A nanobody against ribosomal protein L30e

The target is 50S ribosomal protein L30e from a Candidatus Lokiarchaeota archaeon. The site is a mostly helical surface with an adjoining loop, mixing hydrophobic, small polar and charged side chains.

Target sequence: MPKRGKSRSYQKAKRKRRTAKKKQFDVNKLINIAVKTGKTIIGTERLKKYITKESLELIILANNCPEEIRMSIELMNSSMEEKIEVFNYPFSSWELGAAAGKPFMIASMGLIDPGDSTLIQDLDKARKVVAPPT

Starting nanobody: QVQLVESGGGLVQAGGSLRLSCAASGYTFSIGAYGWYRQAPGKERELVAGILTSGGRTYYADSVKGRFTISRDNAKNTVYLQMNSLKPEDTAVYYCAAIDKSRGFRMYWGQGTQVTVSS

Computed backbone of the complex, before any changes:
Amino acid sequence: MPKRGKSRSYQKAKRKRRTAKKKQFDVNKLINIAVKTGKTIIGTERLKKYITKESLELIILANNCPEEIRMSIELMNSSMEEKIEVFNYPFSSWELGAAAGKPFMIASMGLIDPGDSTLIQDLDKARKVVAPPT
Amino acid sequence: QVQLVESGGGLVQAGGSLRLSCAASGYTFSIGAYGWYRQAPGKERELVAGILTSGGRTYYADSVKGRFTISRDNAKNTVYLQMNSLKPEDTAVYYCAAIDKSRGFRMYWGQGTQVTVSS
Repeated sequence: MPKRGKSRSYQKAKRKRRTAKKKQFDVNKLINIAVKTGKTIIGTERLKKYITKESLELIILANNCPEEIRMSIELMNSSMEEKIEVFNYPFSSWELGAAAGKPFMIASMGLIDPGDSTLIQDLDKARKVVAPPT
Repeated sequence: QVQLVESGGGLVQAGGSLRLSCAASGYTFSIGAYGWYRQAPGKERELVAGILTSGGRTYYADSVKGRFTISRDNAKNTVYLQMNSLKPEDTAVYYCAAIDKSRGFRMYWGQGTQVTVSS
């Protein structure tokens, strides 16, 4: 499902530089690969429980993640000795669910092991180019 | 089920101190974390300080490090924010938040208390 619809969209986004230059890599494909070949925590309750275990490499939040959920994750994560990196996924929880290959919406998820996905490497490259150091 | 009641806000001169309190009450709850957030007019609510009830680890926003201290009283289900060396930019409504582990790690909010720092 994500491959069919998103595949055509991804080819368009890759070919078109207008607003899509911030979409140089196919984030939905990379998330799908991480879910299929790696280890992920899906859902807000489980994610908050595991934040304190320091087993997470990345937290992914949909752009329509409810503010209460976002703030609760922020509180838990910010109070850790080593803060987990947060990726603000640029699309809704509906798209995040589809990218993960799930039949339900995903407001938040965690990545323990990216498997065969280059998601973390690609996000690190984007962060170093645009994000200020700190 | 958890109810949070803040107190201790008010008007204070720059350089002064203020202590906020937030008491948690209600039926059957288990708090995993407390946080103090603040919101100035026209700005987004921001996390100022947090504390995990397990282990006692704390967090402070860069803008308040060294000036603010979060603490809690285990017996009273109360969290405090000691605010020292207050600046006019600290003016905001301060909100207490708590995460209830017994209800799916749901976050609960107090009503807020106004802190106004005059120069």

Numbering runs sequentially along each chain, without an antibody scheme. All structures and binding changes here are computed predictions, not observations. Each candidate alters the nanobody and is compared with the parent sequence, the best design so far.

1. Problem: CDR1's A33 rests against target L75. Briefly, what does A33P do to predicted binding? Solution: It impairs it greatly, leaving no reliable pose. Proline's ring and missing amide hydrogen may distort the backbone here.

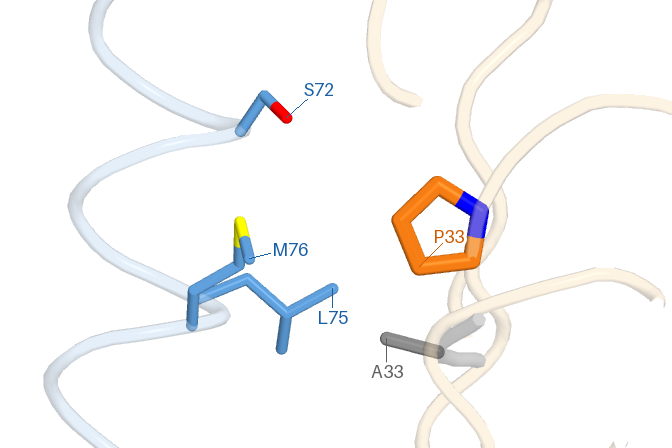
A33P near target S72, L75 and M76, with the old side chain gray, the new one orange and target residues blue. Here and below, any dashes link polar atoms that lie close in one sampled model; only those that persist from model to model count as bonds in the text.

2. Problem: CDR3's R106 has no lasting contact with the target. Tell me whether R106A affects predicted binding. Solution: It seems to: binding weakens sharply, and the pose becomes uncertain. The contacts do not explain this; arginine may support the loop's shape.

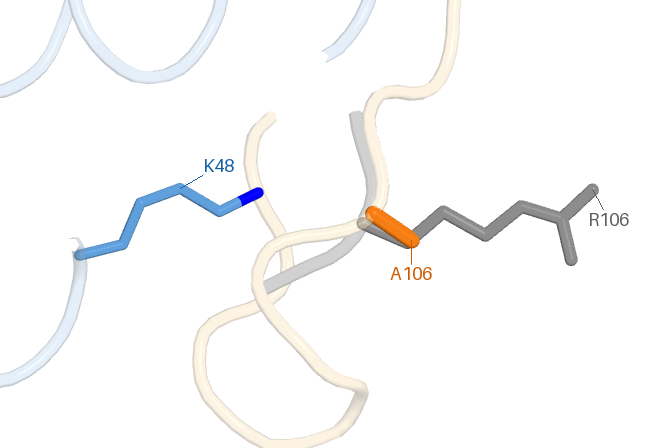
R106A overlaid on the parent pose, near target K48.

3. Problem: CDR3's G104 grazes target E45. Is the G104S variant predicted to bind less well than the parent sequence? Solution: Yes, far less well, with no dependable pose. The loop may need a backbone turn that only glycine makes easily.

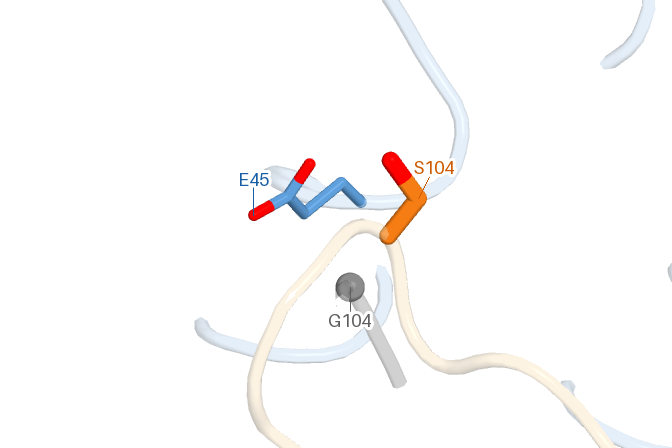
G104S overlaid on the parent pose, near target E45.

4. Problem: CDR2's L52 lies against target S79. Briefly, what does L52N do to predicted binding? Solution: It improves it, and the change is kept. N52 retains the packing and adds a hydrogen bond to the S79 backbone, although binder Y59 loses touch with S79. A compact amide probably suits this polar helix end better than leucine.

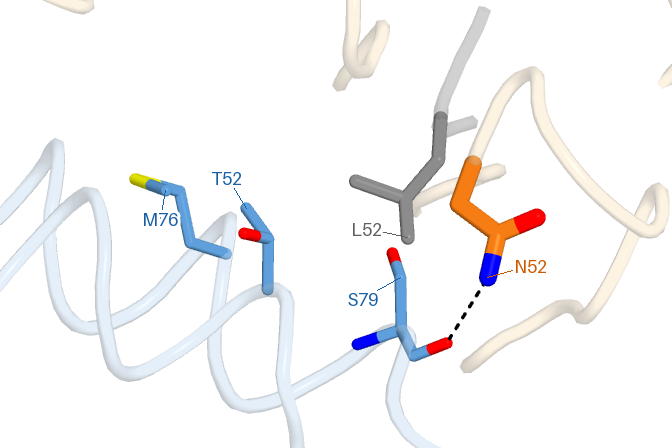
L52N with target T52, M76 and S79.

5. Problem: In CDR2, G50 brushes target L75 and S79, while Y59 leans on target S78 and K83. Tell me whether G50L with Y59F affects predicted binding. Solution: It seems to: binding weakens greatly, and no trustworthy pose emerges. Leucine may crowd the helix, or tyrosine's hydroxyl may be missed; the pair cannot separate these explanations.

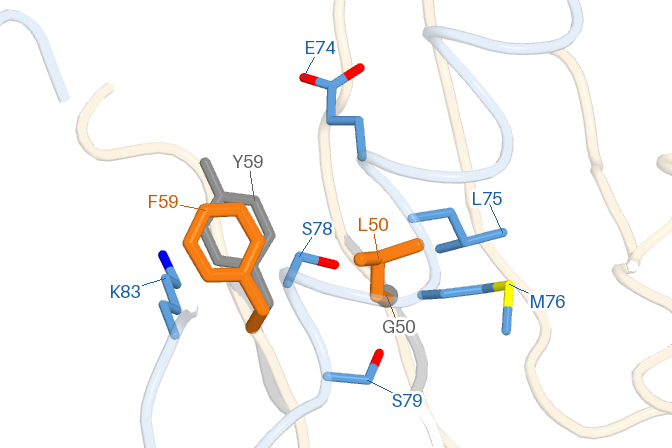
G50L and Y59F overlaid on the parent pose, near target L75, S78, S79 and K83.

6. Problem: CDR2's R57 lies along target S79, M80 and E81. Is the R57F variant predicted to bind less well than the parent sequence? Solution: Yes, much less well, with no clear placement. Arginine forms a salt bridge with E81 in the starting design, so this loop probably favors a flexible, positive partner.

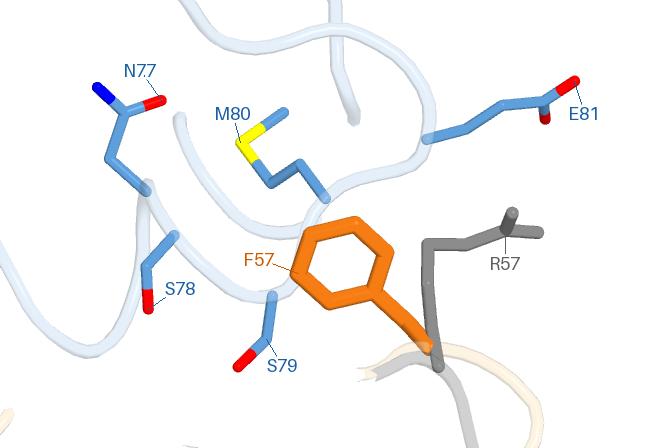
R57F overlaid on the parent pose, near target S79, M80 and E81.

7. Problem: In CDR3, F105 touches target K48, K49, T52 and M76, and its backbone hydrogen-bonds to K48. M107 covers target M71, S72 and L75. Briefly, what does F105L with M107E do to predicted binding? Solution: The pair impairs it severely, leaving the pose unresolved. Losing the broad ring could hurt, as could placing a charge against a hydrophobic patch.

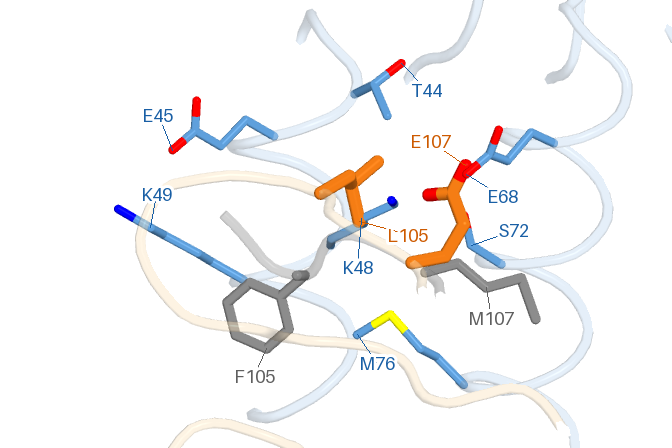
F105L and M107E overlaid on the parent pose, near target K48, K49, S72 and M76.

8. Problem: Binder G50 only skims target L75 and S79. Tell me whether G50S affects predicted binding. Solution: It doesn't appear to, so the parent stays. S50 hydrogen-bonds to target S78, but the pose shifts. Binder R45 and R57 gain hydrogen bonds to target E67 and M80, while binder N52 loses its bond to S79 and binder L47 leaves L75. Gains and losses may cancel.

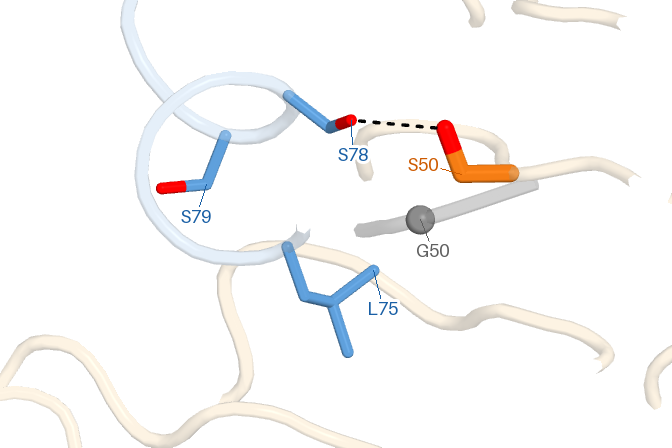
G50S with target L75, S78 and S79.

9. Problem: CDR1's G35 makes slight contact with target L75. Is the G35M variant predicted to bind less well than the parent sequence? Solution: Yes, far less well, and its placement is unreliable. Glycine probably leaves room for L75 that methionine would fill.

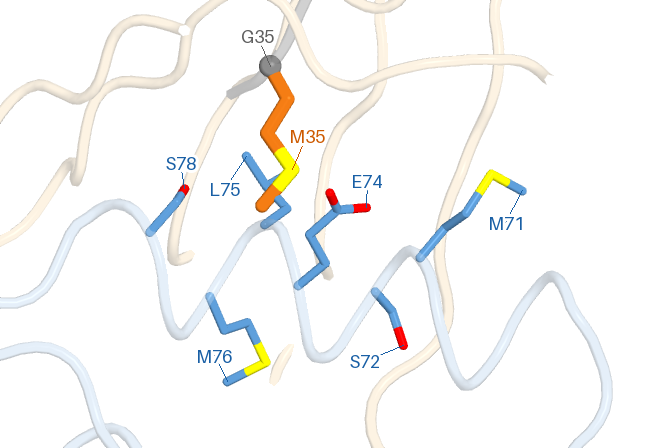
G35M overlaid on the parent pose, near target M71, L75 and M76.

10. Problem: CDR1's Y34 grazes target L75, and binder N52 packs against target S79 and hydrogen-bonds to its backbone. Briefly, what does Y34F with N52R do to predicted binding? Solution: The pair impairs it. F34 and R52 preserve those contacts, so the contacts do not explain the decline, and neither change can be singled out.

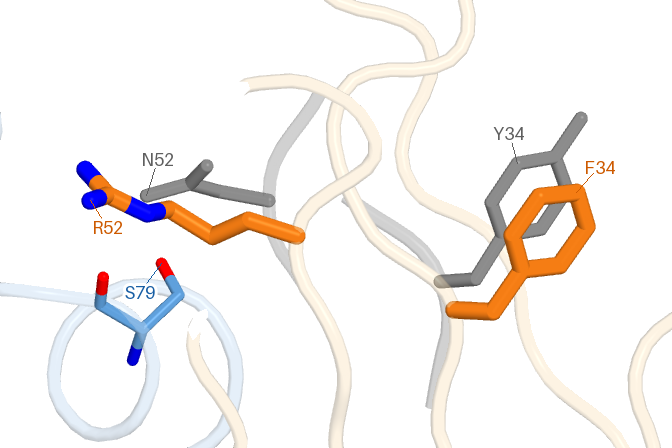
Y34F and N52R, with target S79.

11. Problem: Binder R57 runs along target S79, M80 and E81. Tell me whether R57Y affects predicted binding. Solution: It seems to: binding weakens sharply, without a credible pose. Tyrosine's hydroxyl does not rescue an aromatic ring here, again suggesting that arginine's charge or flexibility matters.

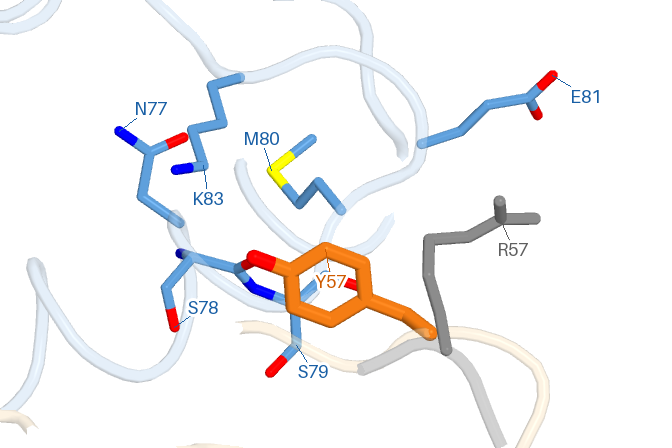
R57Y overlaid on the parent pose, near target S79, M80 and E81.

12. Problem: CDR1's F29 has no persistent target contact, and binder G50 brushes target L75 and S79. Is the variant with F29S and G50S predicted to bind less well than the parent sequence? Solution: No, it binds better, and both changes are kept. S50 hydrogen-bonds to target S78, and this time binder N52 keeps its bond. Binder R45 gains a backbone hydrogen bond to target E67, while binder R57 leaves target M80. Since G50S alone is neutral, F29S appears to tip the balance. S29 makes no steady contact, so it may act through loop shape.

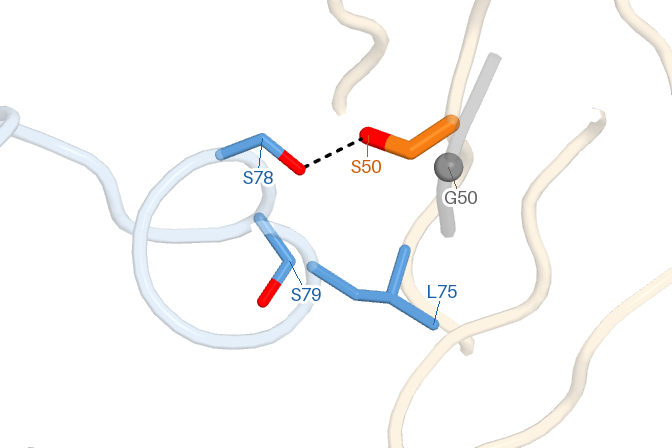
G50S with target L75, S78 and S79.

13. Problem: In CDR3, D100 has no regular target contact, while M107 covers target M71, S72 and L75. Briefly, what does D100T with M107A do to predicted binding? Solution: The pair impairs it. T100 only grazes target M76, and A107 only grazes S72. Binder F105 gains contact with S72 and binder E44 escapes the like charge of target E67, but binder A33 leaves L75. Lost hydrophobic packing is a plausible cause, though D100T may contribute.

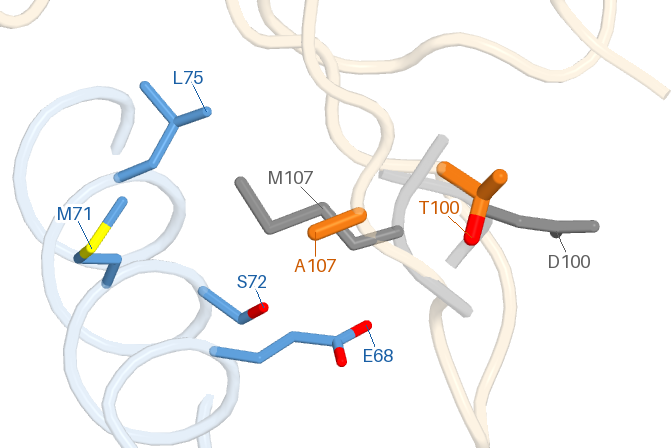
D100T and M107A, with target M71, S72 and L75.

14. Problem: Binder S50 hydrogen-bonds to target S78. Tell me whether S50D affects predicted binding. Solution: It seems to: binding weakens greatly, and the pose is in doubt. Aspartate is larger than serine, and its charge is probably costly to bury beside target L75.

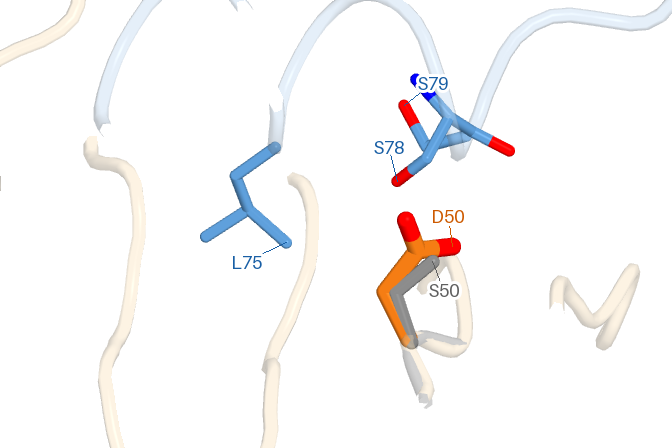
S50D overlaid on the parent pose, near target L75, S78 and S79.

15. Problem: Binder Y34 lightly touches target L75. Is the Y34H variant predicted to bind less well than the parent sequence? Solution: No, about as well, and the parent stays. H34 keeps the light touch, though binder A33 loses its packing against L75. This side chain probably contributes little to the interface directly.

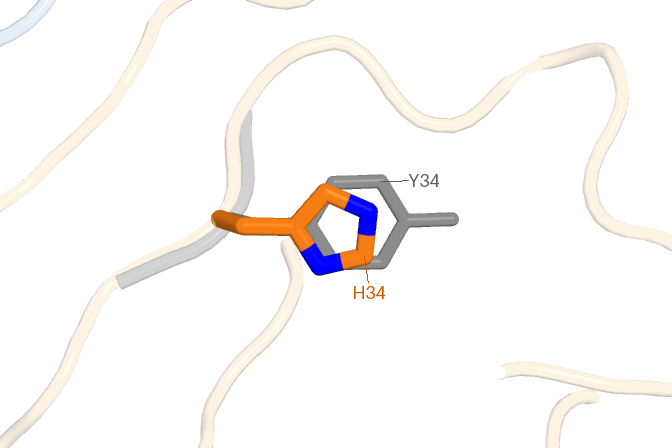
Y34H, with no target residue close enough to be drawn.

16. Problem: Binder S50 has target S78 as its hydrogen-bond partner. Briefly, what does S50Q do to predicted binding? Solution: It impairs it heavily, leaving no convincing pose. Glutamine is uncharged, so size is the likelier problem, consistent with the leucine and aspartate candidates and the tolerance of glycine and serine.

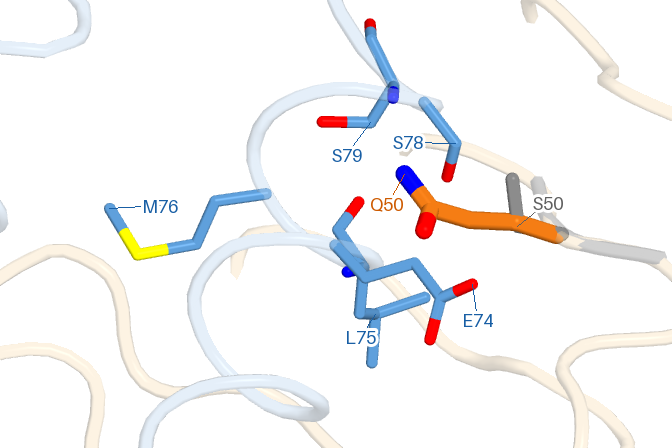
S50Q overlaid on the parent pose, near target L75, S78 and S79.

17. Problem: CDR1's G32 makes no stable contact with the target. Tell me whether G32I affects predicted binding. Solution: It seems to: binding improves, and the change is kept. I32 just reaches target T52 and M76. It may extend the hydrophobic cover or steady the loop, but such light contacts leave the reason uncertain.

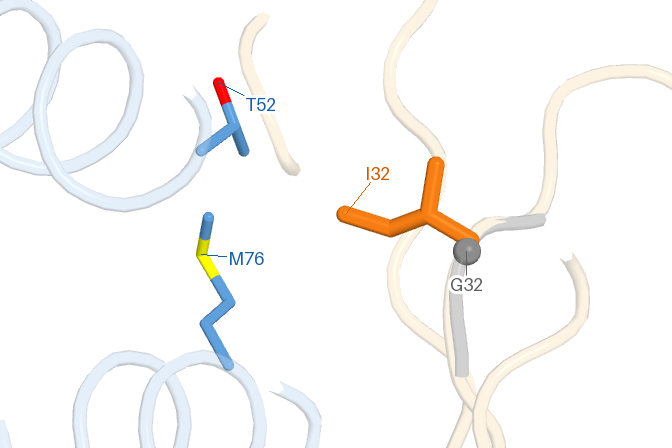
G32I with target T52 and M76.

The best design carries F29S, G32I, G50S and L52N. It is predicted to bind far better than the starting nanobody, with a confidently modelled interface.

Final sequence: QVQLVESGGGLVQAGGSLRLSCAASGYTSSIIAYGWYRQAPGKERELVASINTSGGRTYYADSVKGRFTISRDNAKNTVYLQMNSLKPEDTAVYYCAAIDKSRGFRMYWGQGTQVTVSS

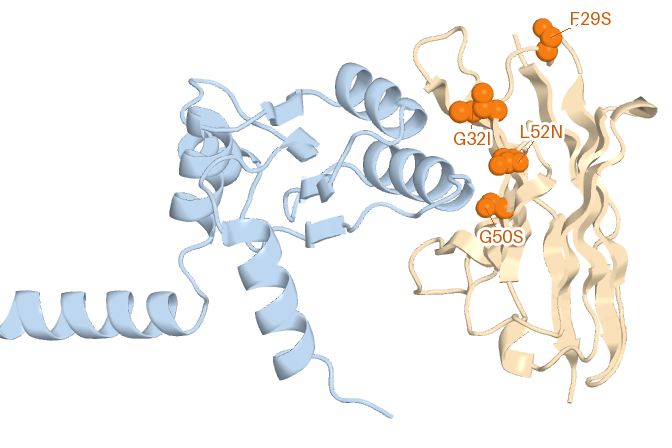
The final complex, with the target pale blue, the binder pale orange and side chains that differ from the start as orange spheres.

The predictions favor hydrophobic cover over target M71, L75 and M76, supplied by binder Y37, L47, I99, M107 and W109. Binder F105 spreads its ring from M76 to target K48, K49 and T52. Polar groups anchor this patch: binder Y37 hydrogen-bonds to the M71 backbone, W109 to target E68, and the F105 backbone to K48.

At the helix end, the predictions favor compact polar side chains, with binder S50 bonding to target S78 and N52 to the S79 backbone. Beside them, binder Y59 rests on S78 and R57 meets target E81. In CDR1, they favor isoleucine at 32 and, alongside S50, serine at 29.

On the binder, they argue against proline at 33, bulk at 35, anything larger than serine at 50, aromatic rings at 57, and giving up G104 or R106. Shrinking or charging position 107 also looks unfavorable, though that evidence comes only from paired changes.